Scientist: The target is a LytR/AlgR family response regulator transcription factor from Ekhidna sp., or possibly one domain of it: MIRILVVEDEALVAQRLIRFIREGDDHPKEIYHIQSLDAAESYLSNHTVDLLFLDLNLHGKQGFNLLKSFVDKNFHTIIVSAYTDKAIEAFEYGVLDYICKPFTKERIRKALARFSSNGTTGSGSTTHLAVRIKNELKFIPLSEVSYLQAASIYSELVLMNGTKYVYDKPLNSLMQILPEHYKRVHRSYAVDVARIESIVKVKHNTYEVQLTNGHALPISRSIRHELQDLLQMR

The starting binder is a nanobody: QVQLVETGGGLVQPGGSLRLSCTASGFTLNYGFLTWYRQAPGKQRELVAVIKAPDDKTNYTDSVRGRFTISRDNTKNMVYLQMNSLKPEDTAVYYCNVFSRSSWGQGTQVTVSS

This is the structural model for those sequences.
């Protein structure tokens, strides 16, 4: 039984969304609809919810305040919005998906499939980074990112296949939204620590981490000492 | 808030056993170097055990090898430390952590005394 809350003030939009949610897969669902942020906040404080569909078109900035109020709660959020420029900010709060209006039945089915594959983790962590390429938003799964590199006032996402994307914030800001298993291993580099295979000496007190995909990154002295303890523990 | 919570400590006689548990709120314990440290009174915090997720490779400090076992349960978002054949020298506050974190939980007290 999946407990779903739909927060949408327009009844016809809510009815269409609920219909697509029911039709999107065969899982048993208990769907509640609330039209205001105040009632939704009260409901989330007093009831267990597995999945939240939140319409950002509820006037003002209060939709993001709802997300902030429940960052420690163990449910997933899918944003439904007419705003394309808010997707990057939404993913900073660890949303599962961001659906632009007008939405289709197929788009809702894809969002439900993401929930079904990750619905038990309860991570609350970011799983995708939104990047802007020309006039389009592209959502890059963190699973495809090999490492992150500082680039002046922005960051580069370096993918496993070598493709690079620009993320429009500096690495310090990006580190604040990345999952706990991401570590800044050097002034210019951050990596998912699970990808660290080994450390190697390159030259005179210069060390690199070897990633499981073959990429190599320089590391700071403090990181070298910490990793030597973990990797060579005796 | 993002927090690590250690539980399972207590008072036990030498030769006894305890199982410590570590949970996290706000993130997962499914990736990276998952660790147990301990700090005895007046001593520095020391690494006790590590498990690397997801491949589950483990390692231990020499003083506990063969007596302690680190493990994890991905479905419960938990890391465990099974402590067998406890000695008075194992008396400490035990902390779990992840390599990438700089902050610590409150820990759980283990006291081994006759």
């Amino acid at each position: 039984m999946i407990r779903i809350l739909v927060v949408e003030d327009e009844a016809l939009v809510a009815q269409r969304l609920i219909r697509f949610i029911r039709e999107g897969d065969d899982h048993p669902k208990e769907i509640y609809h609330i039209q205001s942020l105040d009632a939704a906040e009260s409901y989330l404080s007093n009831h267990t919810v597995d999945l939240l569909f939140l319409d950002l078109n509820l006037h003002g900035k209060q939709g993001f305040n709802l997300l902030k109020s429940f960052v420690d709660k163990n449910f997933h959020t899918i944003i439904v919005s007419a705003y394309t420029d808010k997707a990057i900010e939404a993913f900073e709060y660890g949303v599962l998906d961001y659906i632009c209006k007008p939405f289709t039945k197929e788009r809702i089915r894809k969002a439900l499939a993401r929930f079904s594959s990750n619905g038990t983790t309860g991570s609350g962590s970011t799983t995708h980074l939104a990047v802007r390429i020309k006039n389009e938003l592209k959502f890059i799964p963190l699973s495809e990112v090999s490492y992150l590199q500082a680039a002046s006032i922005y960051s580069e996402l370096v993918l496993m296949n070598g493709t690079k994307y620009v993320y429009d914030k500096p690495l310090n800001s990006l580190m604040q939204i990345l999952p706990e298993h991401y570590k800044r291993v050097h002034r210019s580099y951050a990596v998912d620590v699970a990808r660290i295979e080994s450390i190697v000496k390159v030259k005179h007190n210069t060390y690199e981490v070897q990633l499981t995909n073959g990429h190599a990154l320089p590391i700071s002295r403090s990181i070298r000492h910490e990793l030597q303890d973990l990797l060579q523990m005796r | 808030q993002v927090q690590l919570v250690e539980t399972g400590g207590g008072l036990v006689q030498p030769g006894g056993s305890l199982r410590l548990s570590c949970t996290a709120s706000g993130f997962t314990l499914n990736y990276g170097f998952l660790t147990w440290y301990r700090q005895a009174p007046g001593k520095q915090r020391e690494l006790v055990a590590v498990i690397k997720a997801p491949d589950d490779k483990t390692n231990y400090t020499d003083s506990v090898r063969g007596r302690f076992t680190i493990s994890r349960d991905n479905t419960k978002n938990m890391v465990y430390l099974q402590m067998n054949s406890l000695k008075p020298e194992d008396t400490a506050v035990y902390y779990c952590n992840v390599f990438s974190r700089s902050s610590w939980g409150q820990g759980t007290q283990v006291t081994v005394s006759s």

Where does it sit?

Colleague: Near the target's C-terminus, against the stretches from E180 to K183, D192 to E197 and I223 to R234. The site mixes helices, strands and loops, with hydrophobic residues such as V193, L227 and L230 among charged ones. Numbering runs sequentially along each chain and follows no antibody scheme. Nothing here is measured: every structure and every effect on binding is a computed prediction.

Scientist: The starting design is our baseline. What does F27M do in CDR1?

Colleague: It is predicted to be tolerated, with little change. The binder's F27 rests against the target's E180, and methionine does the same, although the binder's Y31 loses touch with the target's A194. That contact apparently doesn't require an aromatic ring. The baseline keeps F27.

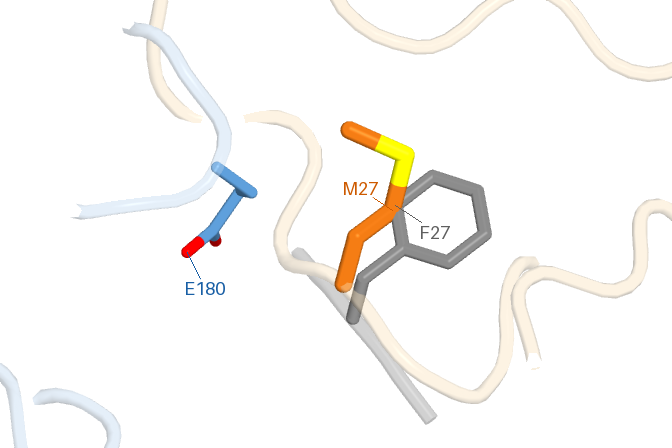
F27M beside the target's E180, with the old side chain in gray, the new one in orange and target residues in blue. Throughout, dashed lines are the polar contacts of just the one model drawn; only those that persist from model to model count as bonds in the text.

Scientist: How about K52H in CDR2?

Colleague: That is expected to hurt. The binder's K52 donates a hydrogen bond to the backbone of the target's I196, while the histidine variant has no reliable pose. Histidine is shorter and stiffer, so it may fail to reach that backbone. K52 stays.

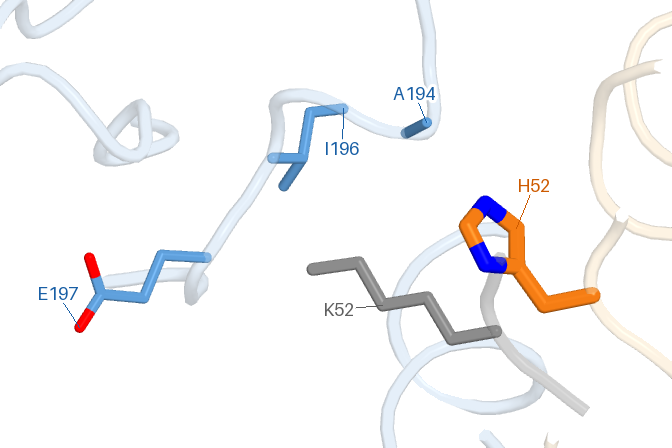
K52H near the target's A194, I196 and E197.

Scientist: And N59F, also in CDR2?

Colleague: The prediction is that it's damaging. The binder's N59 lies against the target's M233 and hydrogen-bonds to its backbone. With phenylalanine, the binder's placement becomes uncertain. A ring can suit a neighboring methionine, but it is bulkier and lacks the amide, which may matter this close to backbone. We keep N59.

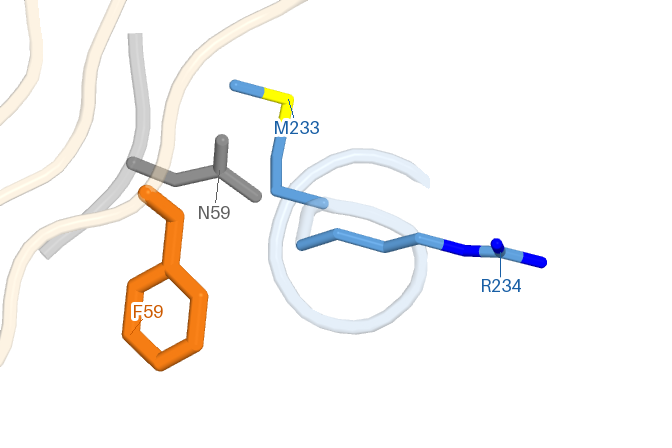
N59F near the target's M233 and R234.

Scientist: What happens with G32S/T35W, both in CDR1?

Colleague: The pair is expected to hurt badly. The binder's G32 only grazes the target's V193 and A194, and its T35 grazes the target's L230. The variant has no dependable pose to inspect. Tryptophan might crowd the interface, or serine might disturb the loop, but the effects can't be separated. Neither mutation is carried forward.

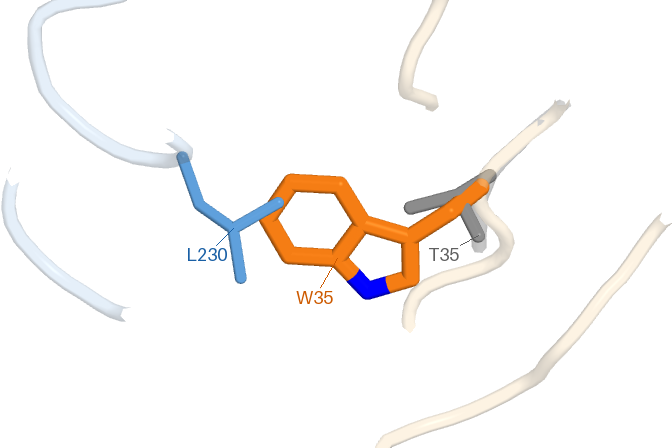
T35W, from the G32S/T35W round, laid onto the baseline pose near the target's L230.

Scientist: What about F33G in the same loop?

Colleague: It is predicted to be severely damaging. The ring of the binder's F33 nestles against the target's L230 and L231, and without it no convincing pose emerges. Glycine presumably leaves those leucines uncovered, and it may also loosen the loop. F33 remains.

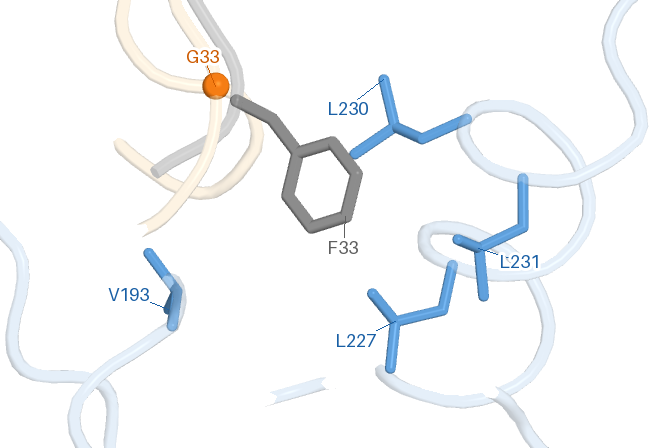
F33G laid onto the baseline pose, with the target's V193, L227, L230 and L231.

Scientist: In CDR3, how does F99Y fare?

Colleague: This mutation is expected to help. The binder's F99 sits among the target's K183, V193, I223, E226, L227 and L230, with a backbone hydrogen bond to K183. Tyrosine gives up that bond and the I223 contact, but keeps the remaining packing and hydrogen-bonds to E226. A ring tipped with a hydroxyl seems to suit a hydrophobic patch with an acidic rim.

Elsewhere, the binder's Y31 gains packing and a hydrogen bond with the target's D192, and framework residue L47 reaches the target's D229. The binder's F27 leaves the target's E180. F99Y joins the baseline.

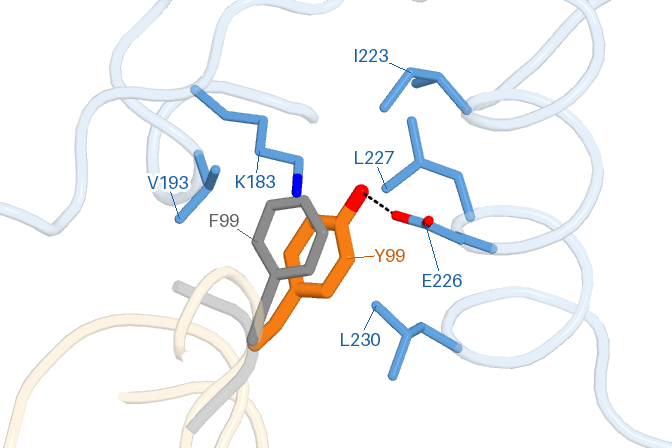
F99Y among the target's K183, V193, I223, E226, L227 and L230.

Scientist: With Y99 in place, what does S100P do next door?

Colleague: It is predicted to be advantageous. The binder's S100 touches the target's K183 and hydrogen-bonds to the backbone of E180. Proline loses that bond but fits against the target's H181, K183 and V193. The broader nonpolar contact, and perhaps a stiffer CDR3, may outweigh the loss.

The binder's D62 also gains a backbone-to-backbone hydrogen bond with the target's R234. Meanwhile, its Y31 lets go of the target's D192, and its N59 loses a hydrogen bond that the baseline makes to the backbone of the target's L231. The baseline now carries F99Y/S100P.

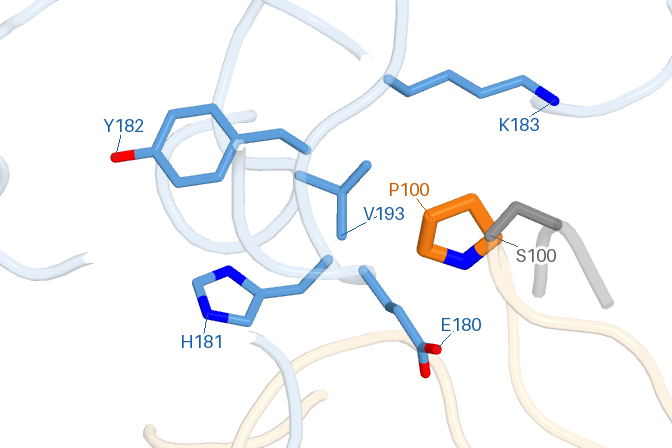
S100P beside the target's E180, H181, Y182, K183 and V193.

Scientist: Back in CDR2, what about D55S?

Colleague: The predicted effect is essentially neutral. The binder's D55 lies close to the target's E197, and both are negative. Serine removes that pairing but finds no lasting contact, and the binder's D62 loses its bond to the target's R234. The repulsion may be weak, or its relief may be offset. The baseline retains D55.

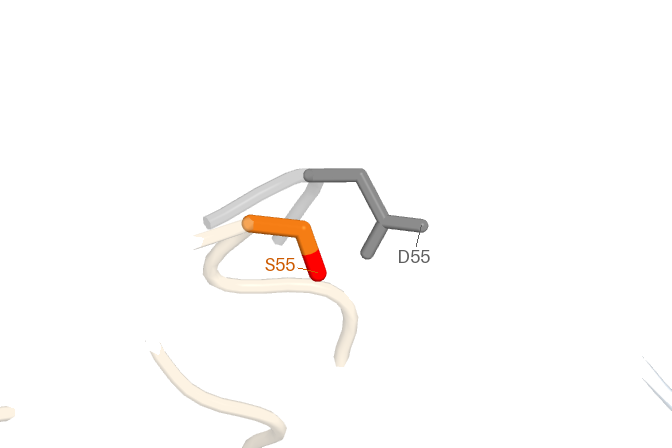
D55S, with no target residue close enough to be drawn.

Scientist: How does G32L do in CDR1?

Colleague: Leucine there is expected to hurt. Like the binder's G32, it only brushes the target's V193, so the extra bulk earns no real packing. The binder's D62 also loses its hydrogen bond and packing with the target's R234, and its Y99 parts from the target's K183. Leucine may unsettle the fit without offering anything in return. G32 stays for this round.

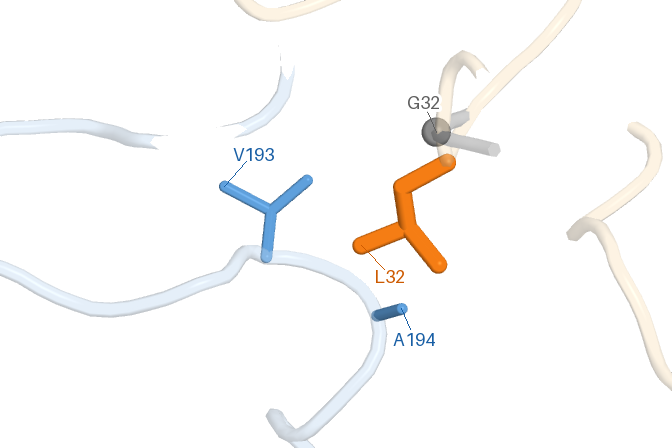
G32L near the target's V193 and A194.

Scientist: And F33N?

Colleague: Heavy damage is predicted. In this baseline, the binder's F33 covers the target's V193, L230 and L231, whereas the asparagine variant can't be placed with confidence. A small polar amide is a poor match for valine and leucines. Taken with the glycine result, this suggests the position needs a large hydrophobic surface. We keep F33.

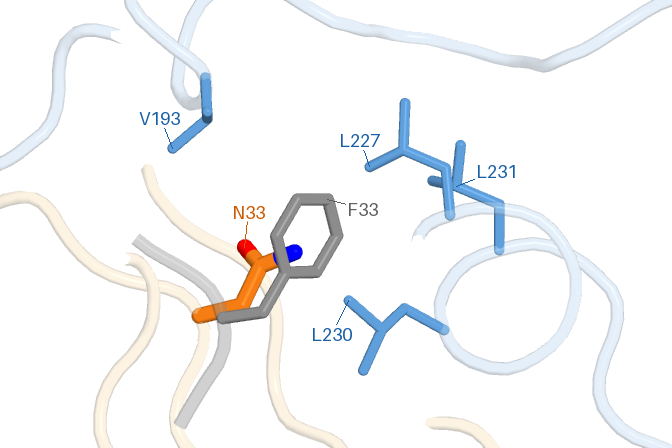
F33N laid onto the baseline pose, with the target's V193, L227, L230 and L231.

Scientist: What does N59V do in CDR2?

Colleague: It is expected to hurt a great deal. The binder's N59 rests against the target's M233, but with valine the pose shifts and that position meets the target's D85, outside the original site. The binder's F33 loses the target's V193, and its L47 loses the target's L230 and M233.

Both hydrophobic replacements fare worse than asparagine, so its polarity or shape probably matters. N59 has no hydrogen bond to the target in this baseline, though, so a broken bond can't be the whole explanation. It stays.

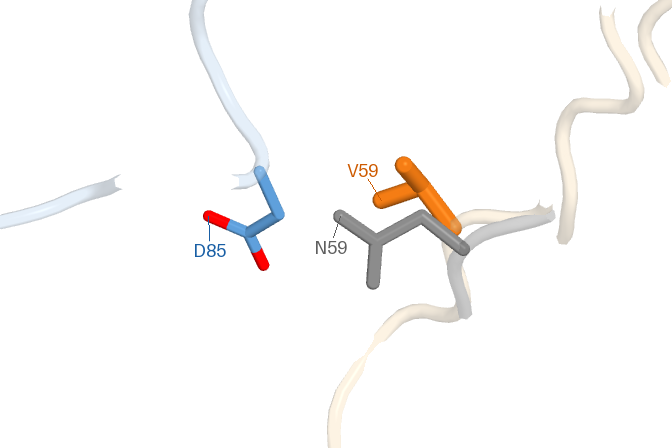
N59V with the target's D85.

Scientist: What about Y99D in CDR3?

Colleague: That is predicted to be strongly damaging. The binder's Y99 contacts the target's K183, V193, E226, L227 and L230 and hydrogen-bonds to E226. Aspartate yields no trustworthy pose. It removes the ring and would probably put a negative charge beside both the leucines and E226. The baseline keeps Y99.

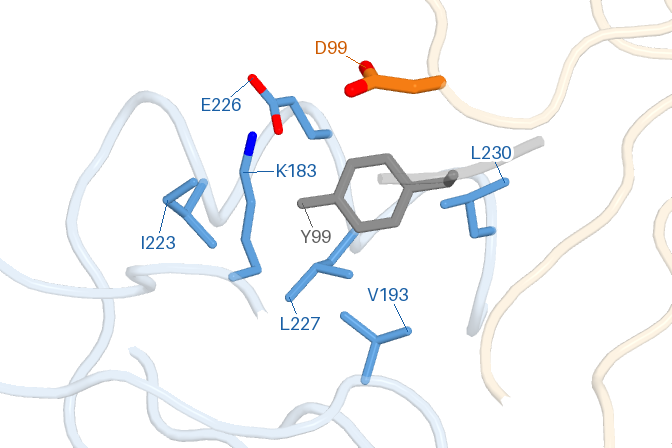
Y99D laid onto the baseline pose, with the target's K183, V193, I223, E226, L227 and L230.

Scientist: How does G32Y/D55S fare, spanning CDR1 and CDR2?

Colleague: Together they are expected to help. Where the binder's G32 only skims the target's V193, tyrosine lies against the target's E180 and H181. The binder's S55 again makes no lasting contact, and its charge pairing with the target's E197 is gone. The binder's P54 gains contact with the target's A194, and its N59 regains the hydrogen bond to the target's L231 backbone.

D55S alone is neutral on this same baseline, which points to G32Y, although the two could cooperate. As with leucine, the binder's D62 loses its bond to the target's R234 and its Y99 loses the target's K183. The difference may be that tyrosine reaches new surface to compensate. Both mutations enter the baseline.

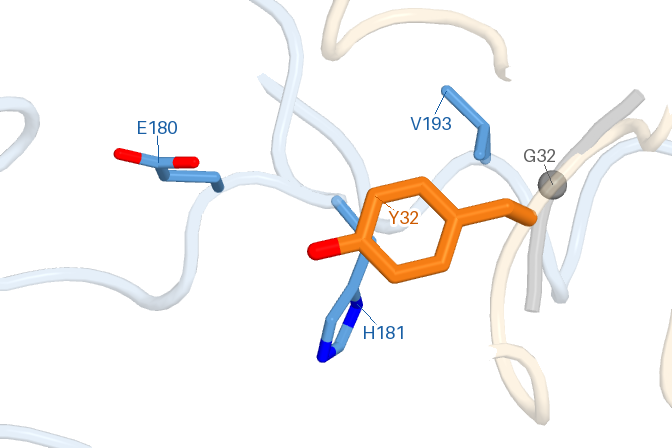
G32Y, from the G32Y/D55S round, near the target's E180, H181 and V193.

Scientist: And R101T in CDR3?

Colleague: It is predicted to be tolerated, with no clear gain or loss. The binder's R101 lies along the target's E180 and forms a salt bridge with it, while threonine hardly reaches it. The bridge may add little, as is common when water competes for the charges. R101 stays.

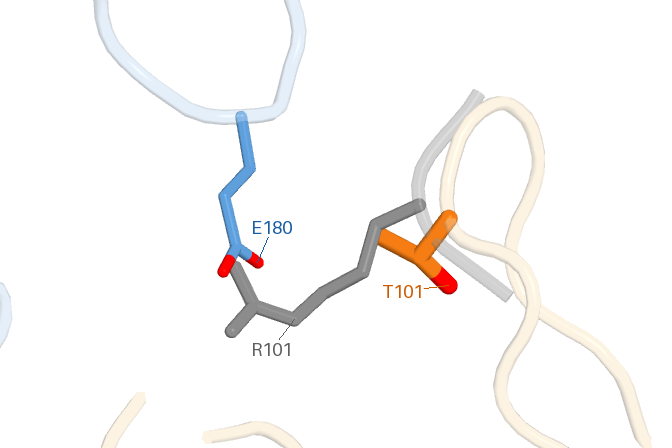
R101T beside the target's E180.

Scientist: Which design is best overall?

Colleague: The one carrying G32Y/D55S/F99Y/S100P. It is predicted to be far better than the start, with a confidently modelled interface. Its sequence is: QVQLVETGGGLVQPGGSLRLSCTASGFTLNYYFLTWYRQAPGKQRELVAVIKAPSDKTNYTDSVRGRFTISRDNTKNMVYLQMNSLKPEDTAVYYCNVYPRSSWGQGTQVTVSS

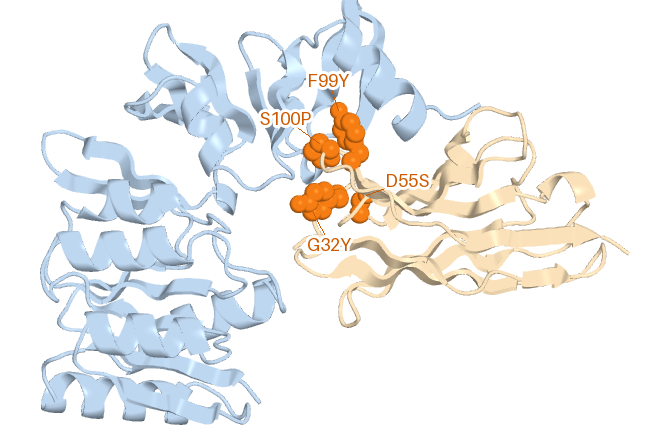
The whole final complex, with the target in pale blue, the binder in pale orange and the side chains that differ from the start as orange spheres.

Scientist: So what does this target want from a binder?

Colleague: The predictions favor aromatic cover for the target's V193, L227, L230 and L231, supplied by the binder's F33 and Y99, with the tyrosine hydroxyl reaching the target's E226. Around the target's H181, they favor proline at binder position 100 and probably tyrosine at 32. In CDR2 they favor K52 and N59, whose polar ends can meet the target's backbone at A194 and I196, and at L231, respectively. The binder's Y31, L47, V50 and P54 add packing, but no mutation tests them.

Binder positions 27, 55 and 101 accept the substitutions tried. The predictions argue against glycine or a small polar residue at 33, aspartate at 99, histidine at 52, phenylalanine or valine at 59, leucine at 32, and the G32S/T35W pair. Added bulk seems to pay only where it finds a matching surface.